Reading side-chain swaps in an antibody against GGA3

The target is the GAE domain of human ADP-ribosylation factor-binding protein GGA3. The site lies mostly on its strands, where small nonpolar side chains sit among polar and charged ones, and extends into nearby loops.

Target sequence: SSALPVTAYDKNGFRILFHFAKECPPGRPDVLVVVVSMLNTAPLPVKSIVLQAAVPKSMKVKLQPPSGTELSPFSPIQPPAAITQVMLLANPLKEKVRLRYKLTFALGEQLSTEVGEVDQFP

Starting antibody Fv: VH: QVQLVQSGAEVKKPGASVKVSCKASGYDFTFDPIEWVRQAPRQGLEWMGEISPFDGEIRLNQKFKDRVTMTRDTSTSTVYMELSSLRSEDTAVYYCARQDFYFYIVYWGQGTLVTVSS VL: DIVMTQTPLSLSVTPGQPASISCRSSQSLLLSSGYTLLYWYLHKPGQPPQLLIYEASNRASGVPDRFSGSGSGTDFTLKISRVEAEDVGVYYCMQERRYPLTFGGGTKVEIK

Backbone model:
Amino acid sequence: SSALPVTAYDKNGFRILFHFAKECPPGRPDVLVVVVSMLNTAPLPVKSIVLQAAVPKSMKVKLQPPSGTELSPFSPIQPPAAITQVMLLANPLKEKVRLRYKLTFALGEQLSTEVGEVDQFP
Amino acid sequence: QVQLVQSGAEVKKPGASVKVSCKASGYDFTFDPIEWVRQAPRQGLEWMGEISPFDGEIRLNQKFKDRVTMTRDTSTSTVYMELSSLRSEDTAVYYCARQDFYFYIVYWGQGTLVTVSS
Amino acid sequence: DIVMTQTPLSLSVTPGQPASISCRSSQSLLLSSGYTLLYWYLHKPGQPPQLLIYEASNRASGVPDRFSGSGSGTDFTLKISRVEAEDVGVYYCMQERRYPLTFGGGTKVEIK
């Protein structure tokens, strides 16, 4: 049940989902691998995308470089463009995760900041 | 702990360029966004732009877009801001800054005085 | 650009007396998530700016409890319950909701 994707952000056609990998990295059973997917169903491009994450001090989080920083406008004749970004979350004490994120991007011409939290981690 | 150490003061003539360095150090220091903020004498604080993590994408205050470039050197953990076509009104203290653990802009360099005079 | 307007421009305060500084933004700084992206900084000459208040009302680490922030939307206030000599400097509000990041014009606080 906790393997289902979690919606981190969903506004104005720009959506960010967390997908939880079942397997840990070799030699690191304390690390949860999160695949972040970003999708755009808006008729405008989403540009200059930066996602940052923070977790409680007993944990560590690292975001690897994303596959891109721009999503083209939605087109009904093509699959929506997607960005993927790997997030590694070390949680050696197996405590409840509460992740705070800061997301900056432009929809149209306006570069703006969003802040939120996600706590539905396996 | 996170430290930001900037290059020293510079005196420049109008029309020249200046390049200010900002060297970051500390545990788990990575490619966090670096902000550049300046203050001219008797003026307020002014955000100039930022260089983003990963690919070094630059977000600039439109006032400066034709005159400012920002680069990074990941091997030395150093970010550079270069301001060209200097004018007397560019005389200011230039600061680099970065976010803390919770994304609040907390860590500031010591500042670099750039004086533009003929 | 979001314009940040501070009043007063300067404030001369007897030691131990309260001070109050107003900041108004040209657009709401409240996110739909409930966070308010308004920050207060103190800038003393010869030192870098120091964060005092984040997200309108939360004191940054190490900031004395005589500093408090309030407000939401477009109207914000920084209060110093008892001004001390070390509080002298220029206070700035700053918004992070939309780029470019913008500061208020500053409020100079002096000891009378």
């Amino acid at each position: 049940s906790s393997a289902l994707p979690v919606t981190a952000y969903d506004k104005n056609g720009f959506r960010i989902l967390f997908h939880f990998a079942k397997e840990c990295p070799p030699g690191r059973p304390d690390v949860l691998v999160v695949v972040v997917s970003m999708l755009n169903t808006a008729p405008l491009p989403v540009k200059s995308i930066v996602l940052q994450a923070a977790v409680p001090k007993s944990m560590k989080v690292k975001l690897q470089p994303p596959s891109g920083t721009e999503l083209s406008p939605f087109s009904p004749i093509q699959p929506p463009a997607a960005i993927t970004q790997v997030m590694l979350l070390a949680n050696p004490l197996k405590e409840k995760v509460r992740l705070r994120y800061k997301l900056t991007f432009a929809l149209g011409e306006q570069l703006s900041t969003e802040v939120g939290e996600v706590d539905q981690f396996p | 702990q996170v430290q930001l150490v900037q290059s020293g003061a510079e005196v420049k003539k109008p029309g020249a360029s200046v390049k200010v360095s900002c060297k970051a150090s500390g545990y788990d220091f990575t490619f966090d966004p670096i902000e550049w903020v300046r203050q001219a004498p008797r003026q307020g604080l002014e955000w100039m732009g930022e260089i983003s993590p990963f690919d070094g994408e630059i977000r600039l205050n439109q006032k400066f877009k034709d005159r400012v470039t920002m680069t990074r050197d990941t091997s030395t953990s150093t970010v550079y801001m270069e301001l060209s076509s200097l004018r007397s009104e560019d005389t200011a203290v230039y600061y680099c800054a970065r976010q803390d653990f919770y994304f609040y802009i907390v860590y500031w360099g010591q500042g670099t005085l750039v004086t533009v005079s003929s | 650009d979001i314009v940040m307007t501070q009043t007063p421009l300067s404030l001369s305060v007897t030691p131990g007396q309260p001070a109050s500084i107003s900041c108004r933004s040209s657009q709401s700084l409240l996110l739909s998530s409930g966070y308010t992206l308004l920050y207060w900084y103190l800038h003393k000459p010869g030192q870098p700016p120091q964060l005092l208040i984040y997200e309108a009302s939360n004191r940054a680490s190490g900031v004395p409890d005589r500093f408090s922030g309030s407000g939401s939307g477009t109207d914000f206030t920084l209060k110093i319950s008892r001004v001390e000599a070390e509080d002298v400097g220029v206070y700035y509000c700053m918004q992070e909701r939309r780029y470019p990041l913008t500061f208020g014009g500053g409020t100079k606080v002096e000891i009378k």

Binder residues are labelled HC (heavy chain) or LC (light chain), unlabelled residues belong to the target, and numbering is sequential along each chain. All structures and binding outcomes here are computed predictions, not measurements.

1. Is there any binding benefit from LC Tyr35→Met/LC Arg98→Thr/LC Tyr99→Met? Result: None; it is a large predicted liability. In the starting design, LC Tyr35 hydrogen-bonds to Glu117, LC Arg98 rests against Gln110, and LC Tyr99 covers Thr104 and Leu111. The variant has no reliable placement, perhaps because flexible methionines cannot stand in for the rings.

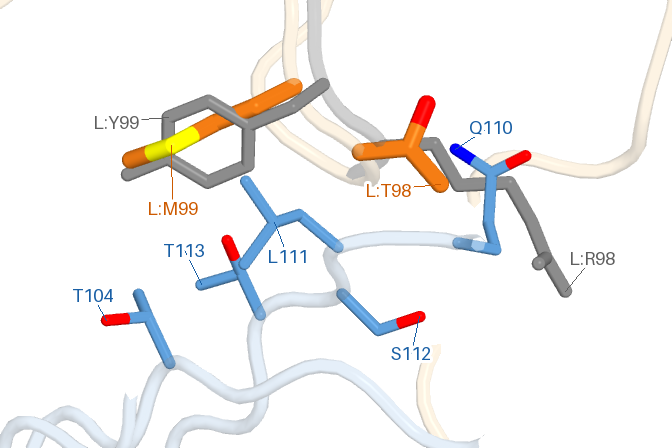
LC Tyr99→Met/LC Arg98→Thr near Thr104, Gln110 and Leu111, with old side chains gray, new ones orange and target residues blue. Dashes in these pictures mark polar contacts in a single prediction; a bond that most other predictions lack is treated as absent in the text.

2. What impact does HC Arg59→Ser/HC Tyr104→Val/LC Tyr99→Ile have on binding strength? Result: Predicted strength falls sharply. HC Arg59 in CDR-H2 bridges the Ser48 backbone and Thr104, while HC Tyr104 in CDR-H3 hydrogen-bonds to Arg100. Shorter side chains probably cannot reach these partners, though the new arrangement is uncertain.

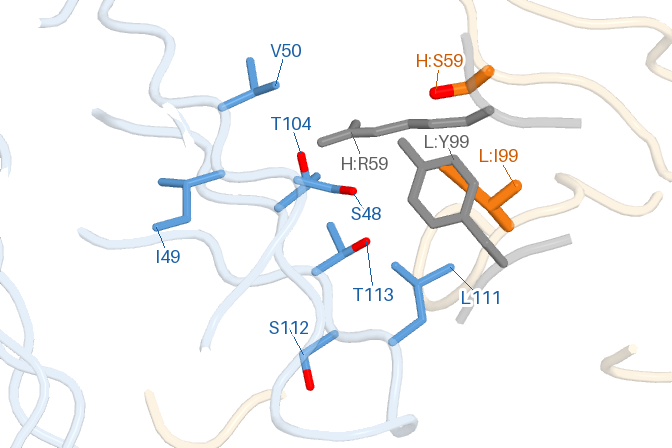
LC Tyr99→Ile/HC Arg59→Ser with Ser48, Thr104 and Leu111.

3. Can HC Arg59→Phe/HC Phe103→Glu/LC Ser32→Tyr be regarded as beneficial? Result: No, it is modelled as highly detrimental. HC Phe103 in CDR-H3 normally nestles between the Gln52–Ala54 and Arg100–Lys102 strands, where a charge may be costly to bury. The hydrogen bonds of HC Arg59, and of LC Ser32 to Lys11, are also at stake. No dependable complex emerges.

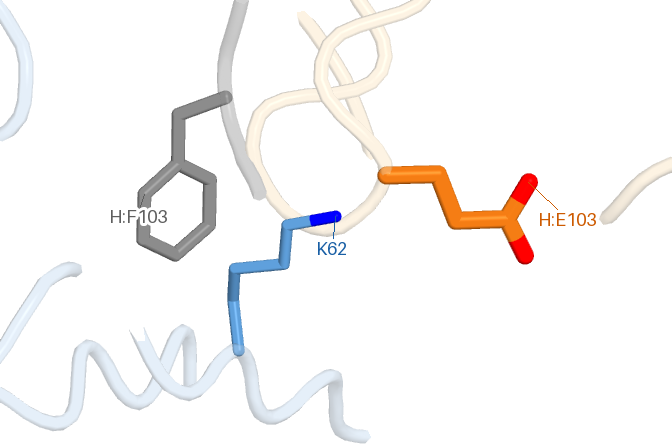
HC Phe103→Glu with Lys62, the earlier binder overlaid on the new pose.

4. Would HC Phe54→Gly/HC Tyr102→Arg make a stronger or weaker candidate? Result: Neither; its predicted binding is about equivalent. Glycine gives up the ring's contact with Leu63 through Pro66, while arginine still lies against Ala54. New hydrogen bonds from HC Asp32 to Gln52 and HC Glu57 to Thr69 may compensate. The start remains the best design so far.

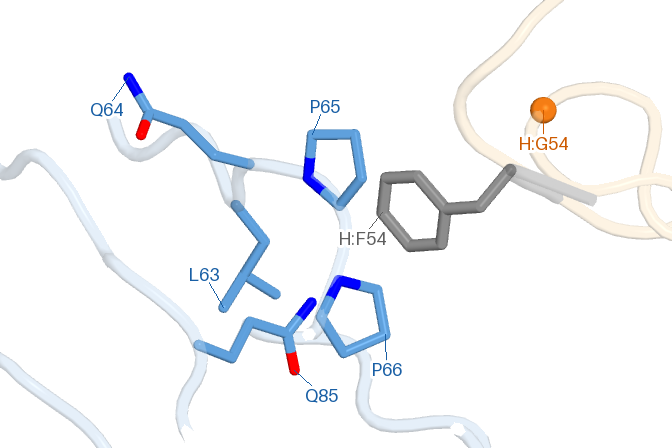
HC Phe54→Gly beside Leu63, Gln64, Pro65 and Pro66.

5. Is the effect of HC Pro53→Phe/HC Arg59→Glu/LC Ser32→Asp on affinity positive, negative or null? Result: Strongly negative in the prediction. Glutamate cannot donate the hydrogen bonds that HC Arg59 makes, and a ring replacing HC Pro53 might crowd Val50. Without a trustworthy structure, both explanations remain tentative.

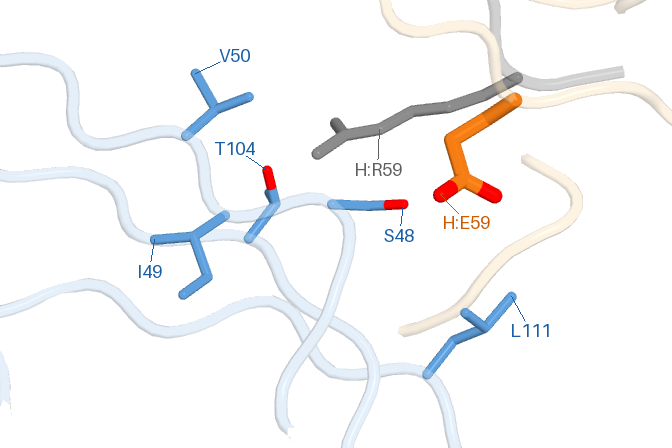
HC Arg59→Glu with Ser48, Val50, Thr104 and Leu111.

6. Does any benefit come from HC Phe103→Ile/LC Ser33→Phe/LC Glu55→Pro? Result: None; expected binding is far poorer. The swaps remove the CDR-H3 ring between the strands, the CDR-L1 hydroxyl that meets the Val115 backbone, and the CDR-L2 acid paired with Arg100. The variant's position is unresolved, and the blame cannot be divided.

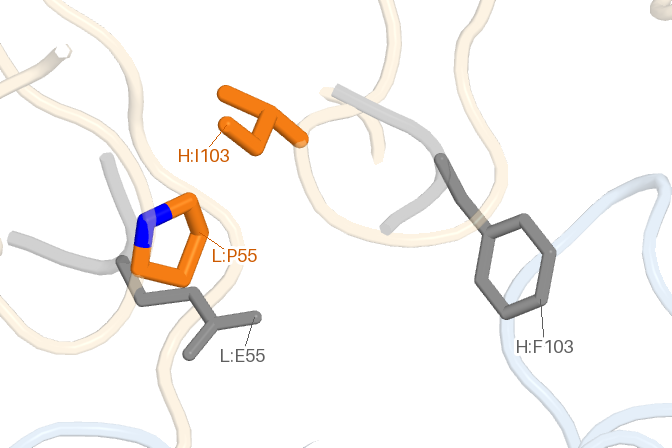
HC Phe103→Ile/LC Glu55→Pro, the earlier binder overlaid on the new pose.

7. How does HC Glu57→Asn/LC Glu96→Tyr/LC Arg97→Gln affect binding strength? Result: Computed strength decreases greatly. Beforehand, HC Glu57 hydrogen-bonds to Ser48, both CDR-L3 residues hold Thr113 through their backbones, and LC Glu96 forms a salt bridge with Lys102. Losing that charge pair is a plausible cause, but the new contacts cannot be read reliably.

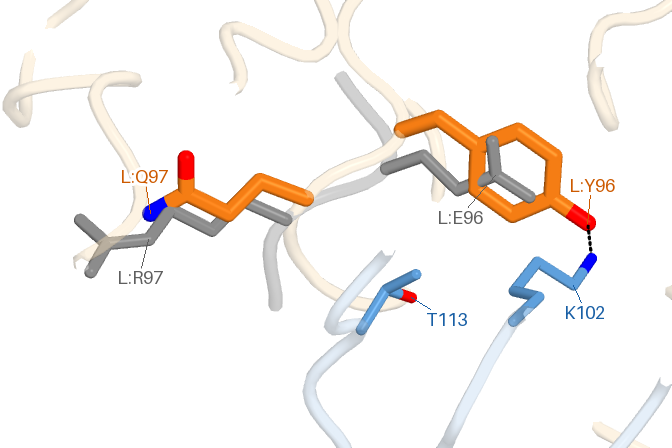
LC Glu96→Tyr/LC Arg97→Gln beside Lys102 and Thr113.

8. Can HC Asp55→Thr/HC Tyr102→Asp/HC Phe103→Leu be considered helpful for engaging the target? Result: No, it is predicted to be detrimental. HC Thr55 gains contact with Pro66, but HC Asp102 only grazes Ala54. HC Leu103 keeps Ala54 and Arg100–Lys102 while losing Gln52 and Ala53. Thinner CDR-H3 packing may outweigh the gain.

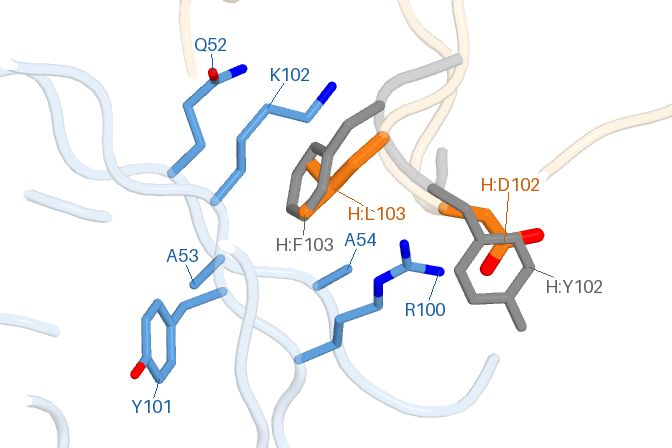
HC Phe103→Leu/HC Tyr102→Asp with Gln52–Ala54 and Arg100–Lys102.

9. Would LC Ser33→Met/LC Tyr35→Ser/LC Glu96→Asp bind more strongly or more weakly? Result: Far more weakly, the prediction suggests. The original residues engage Val115, Glu117 and Lys102, and the variant finds no convincing fit. Methionine lacks the hydroxyl, serine lacks the ring, and aspartate keeps the charge but may be too short.

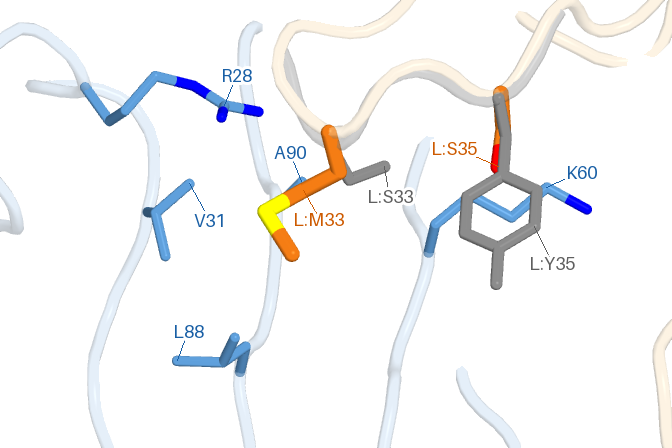
LC Ser33→Met/LC Tyr35→Ser with Arg28, Val31 and Lys60, the earlier binder overlaid on the new pose.

10. Is HC Phe54→Gly/LC Arg98→Tyr positive, negative or null for affinity? Result: Negative, as modelled. LC Tyr98 keeps Gln110 and adds Ser112, but HC Gly54 only brushes Pro66. Elsewhere, HC Pro33 leaves Gln52 and HC Tyr104 loses its hydrogen bond to Arg100, so the cost may be spread across the interface.

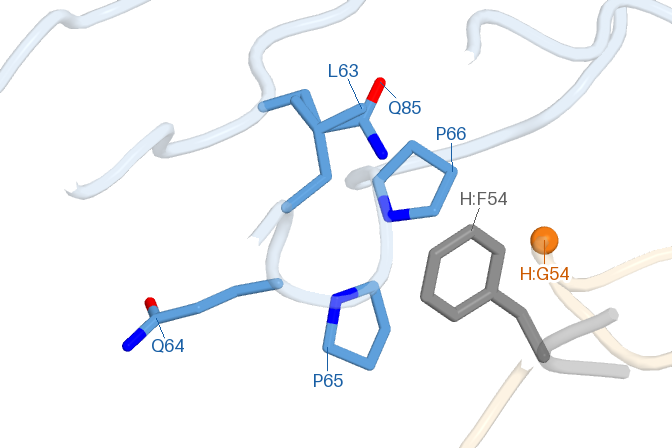
HC Phe54→Gly with Leu63–Pro66 and Gln85.

11. Is anything gained from HC Pro33→Phe/HC Phe54→Gly/LC Arg98→Tyr? Result: No predicted benefit and no harm, so the start stays in place. Only HC Phe33 separates this from design 10, so that CDR-H1 swap appears to recover the lost ground. Its ring spans Val50 and Gln52, whereas proline reaches only Gln52.

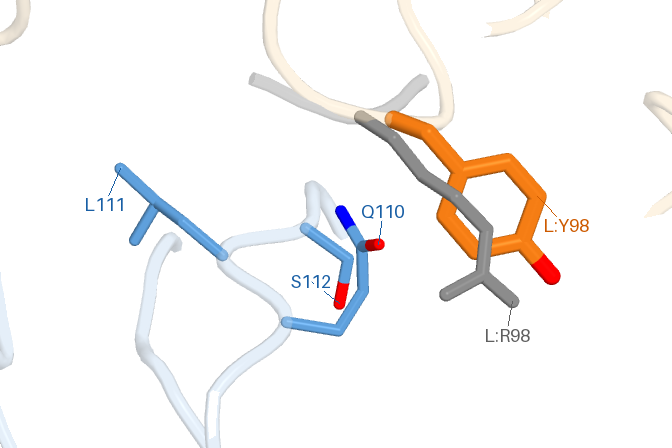
LC Arg98→Tyr beside Gln110, Leu111 and Ser112.

12. What does HC Arg59→His/HC Gln99→His/HC Phe101→Ile do to binding strength? Result: Predicted strength drops steeply. Histidine probably cannot span Ser48 and Thr104 as arginine does. HC Gln99's hydrogen bond to Gln52 and HC Phe101's contact with Ala54 are also at risk, though the structure is too uncertain to tell.

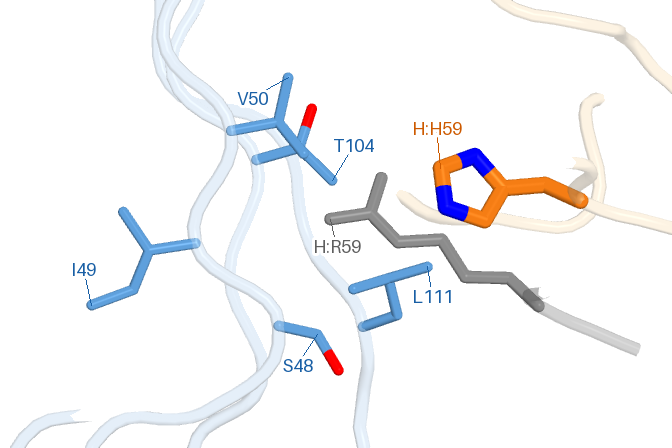
HC Arg59→His with Ser48, Val50 and Thr104.

13. Can HC Asp28→Trp/LC Tyr99→Ser be called beneficial? Result: No, the computed effect is severely detrimental. HC Asp28 has no consistent partner in the starting design, whereas LC Tyr99 lies over Thr104 and Leu111. The lost tyrosine is the likelier cause, although the variant has no credible pose to confirm it.

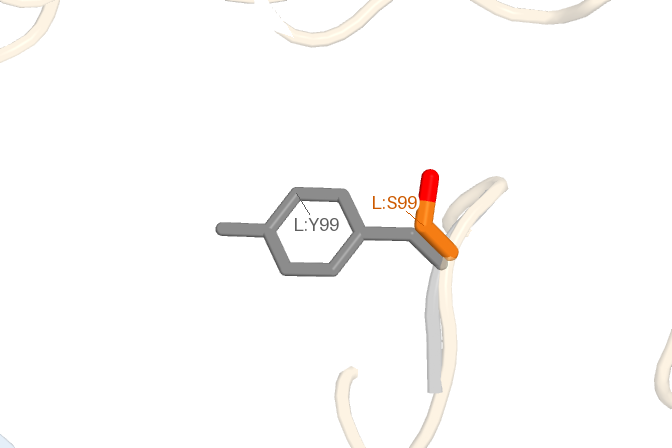
LC Tyr99→Ser, the earlier binder overlaid on the new pose.

14. Would HC Phe54→Gly/HC Asp55→Tyr/LC Leu31→Asp be a stronger or weaker candidate? Result: Stronger by prediction, and it becomes the best design so far. HC Asp55 scarcely reaches Thr69, but tyrosine lies against Val50 and Pro66 and hydrogen-bonds to Gln85 and the Leu51 backbone. Moving the CDR-H2 ring along by one position plausibly suits this partly nonpolar patch. LC Asp31 bonds to the Val115 backbone but sits near the like charge of Glu114.

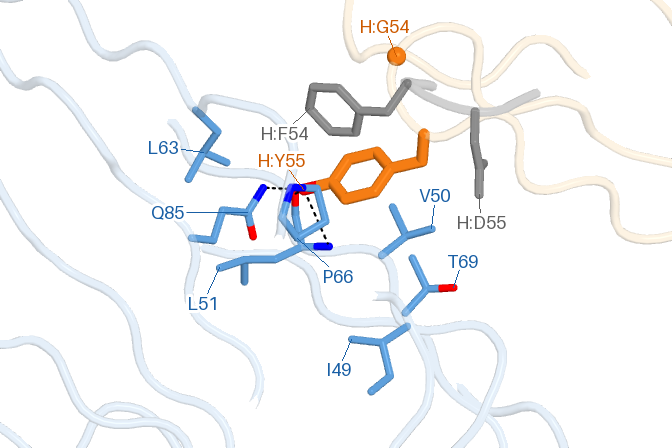
HC Asp55→Tyr/HC Phe54→Gly with Val50, Leu51, Pro66 and Gln85, the earlier binder overlaid on the new pose.

15. Is the effect of HC Gln99→Glu/HC Phe101→Asp/LC Asp31→Leu positive, negative or null? Result: Null for predicted affinity, so design 14 stays. HC Glu99 keeps the Gln52 hydrogen bond and adds a salt bridge to Lys102, and LC Leu31 again rests on Glu114 and Val115. HC Asp101 surrenders packing against Ala54 and Val55, possibly cancelling any gain.

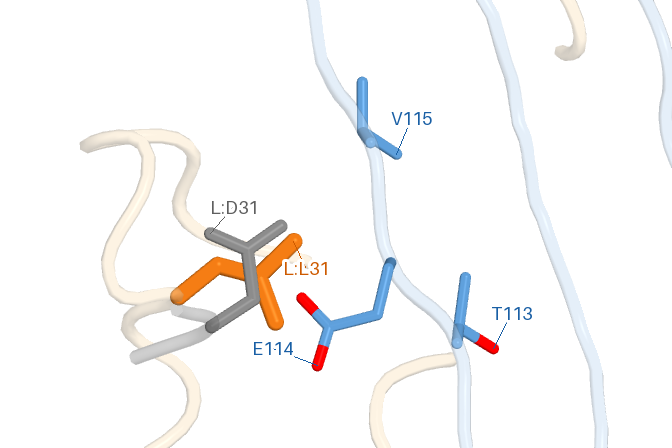
LC Asp31→Leu beside Thr113, Glu114 and Val115.

16. Is there any benefit from HC Pro33→Tyr/HC Tyr55→Phe/LC Asp31→Gly? Result: Neither benefit nor harm is expected, and the swaps are not kept. HC Tyr33 adds contact with Lys102 and a hydrogen bond to Thor104. In what may be an even trade, HC Phe55 lacks the hydroxyl for Leu51 and Gln85, and LC Gly31 hardly meets Glu114.

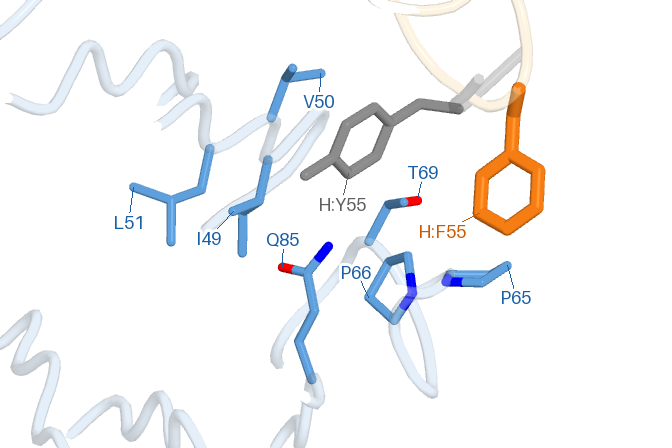
HC Tyr55→Phe with Leu51, Pro66, Thr69 and Gln85.

17. What is the impact of HC Phe31→Asp/HC Ser52→Phe/LC Asp31→Leu? Result: Predicted binding strength increases slightly, and all three swaps carry forward. HC Asp31 trades packing against Leu63 for a salt bridge with Lys62, which HC Asp28 joins. HC Phe52 covers Val50, which serine only skims, and LC Leu31 removes an acid from beside Glu114. Any of these may contribute.

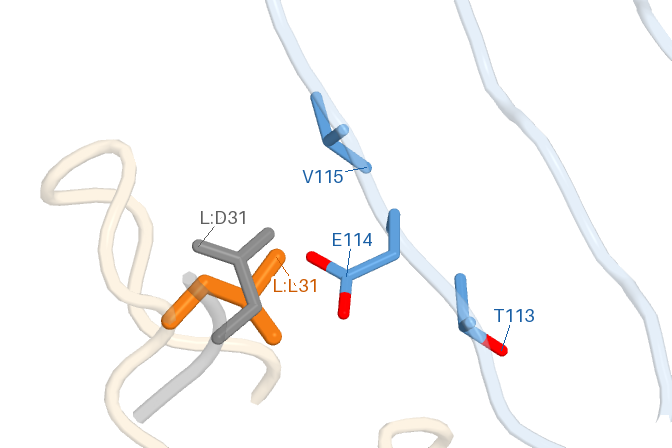
LC Asp31→Leu with Glu114 and Val115.

18. Can HC Pro33→Phe/HC Phe101→Gln be regarded as beneficial? Result: Yes, slightly, in the prediction, making this the best design so far. Proline has only a marginal contact with Gln52 here, while phenylalanine settles against both Val50 and Gln52. HC Gln101 gives up contact with Lys57. Designs 10 and 11 suggest that the new ring supplies the gain, though it is not isolated here.

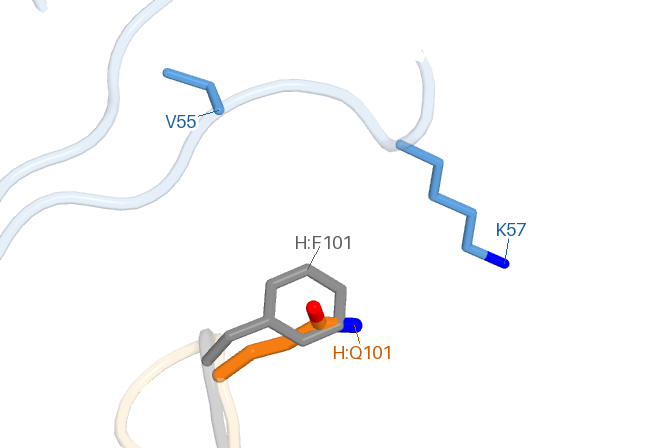
HC Phe101→Gln near Val55 and Lys57.

19. Would HC Phe33→Ile/LC Arg97→Leu/LC Arg98→His be stronger or weaker? Result: Neither; modelled binding seems equivalent. HC Ile33 keeps Gln52 but loses Val50, perhaps offset by a hydrogen bond from LC His98 to Ser112. LC Leu97 preserves the backbone pairing with Thr113, which apparently does not need arginine.

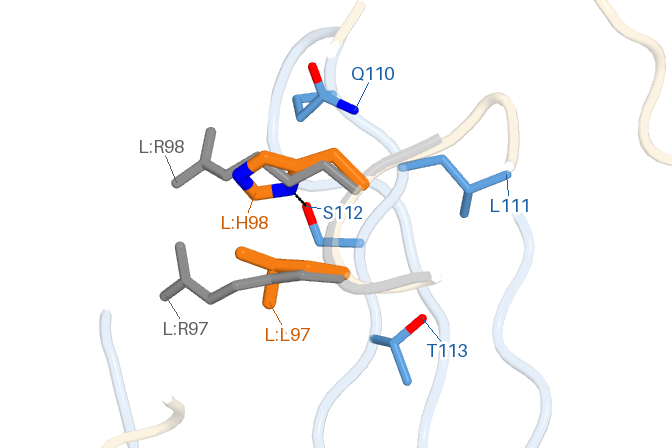
LC Arg98→His/LC Arg97→Leu along Gln110–Thr113.

The best design overall is design 18, predicted to bind far better than the start. It carries HC Phe31→Asp/HC Pro33→Phe/HC Ser52→Phe/HC Phe54→Gly/HC Asp55→Tyr/HC Phe101→Gln with the original light chain, and its interface is modelled with confidence.

Final sequence: VH: QVQLVQSGAEVKKPGASVKVSCKASGYDFTDDFIEWVRQAPRQGLEWMGEIFPGYGEIRLNQKFKDRVTMTRDTSTSTVYMELSSLRSEDTAVYYCARQDQYFYIVYWGQGTLVTVSS VL: DIVMTQTPLSLSVTPGQPASISCRSSQSLLLSSGYTLLYWYLHKPGQPPQLLIYEASNRASGVPDRFSGSGSGTDFTLKISRVEAEDVGVYYCMQERRYPLTFGGGTKVEIK

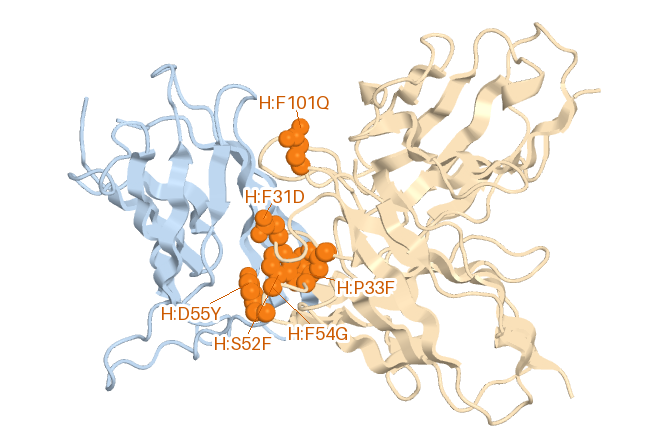
The whole final complex, target pale blue and binder pale orange, with side chains that differ from the start as orange spheres.

What does this target want? The predictions favor aromatic side chains at HC 33, 52 and 55 around Val50, Gln52 and Pro66, and acids at HC 28 and 31 facing Lys62. They favor keeping HC Arg59 between Ser48 and Thr104, HC Phe103 between the strands, and LC Tyr99 over Thr104 and Leu111. Around these, LC Glu55 and HC Tyr104 meet Arg100, LC Glu96 meets Lys102, and LC Ser33 and LC Tyr35 offer hydroxyls to Val115 and Glu117.

HC 54, HC 101 and LC 97 appear more tolerant. The swaps to avoid are those replacing HC Arg59, HC Phe103, LC Tyr35, LC Glu96 or LC Tyr99. Every design that does so is predicted to bind worse, although each also carries other swaps, so the role of any single position remains an inference.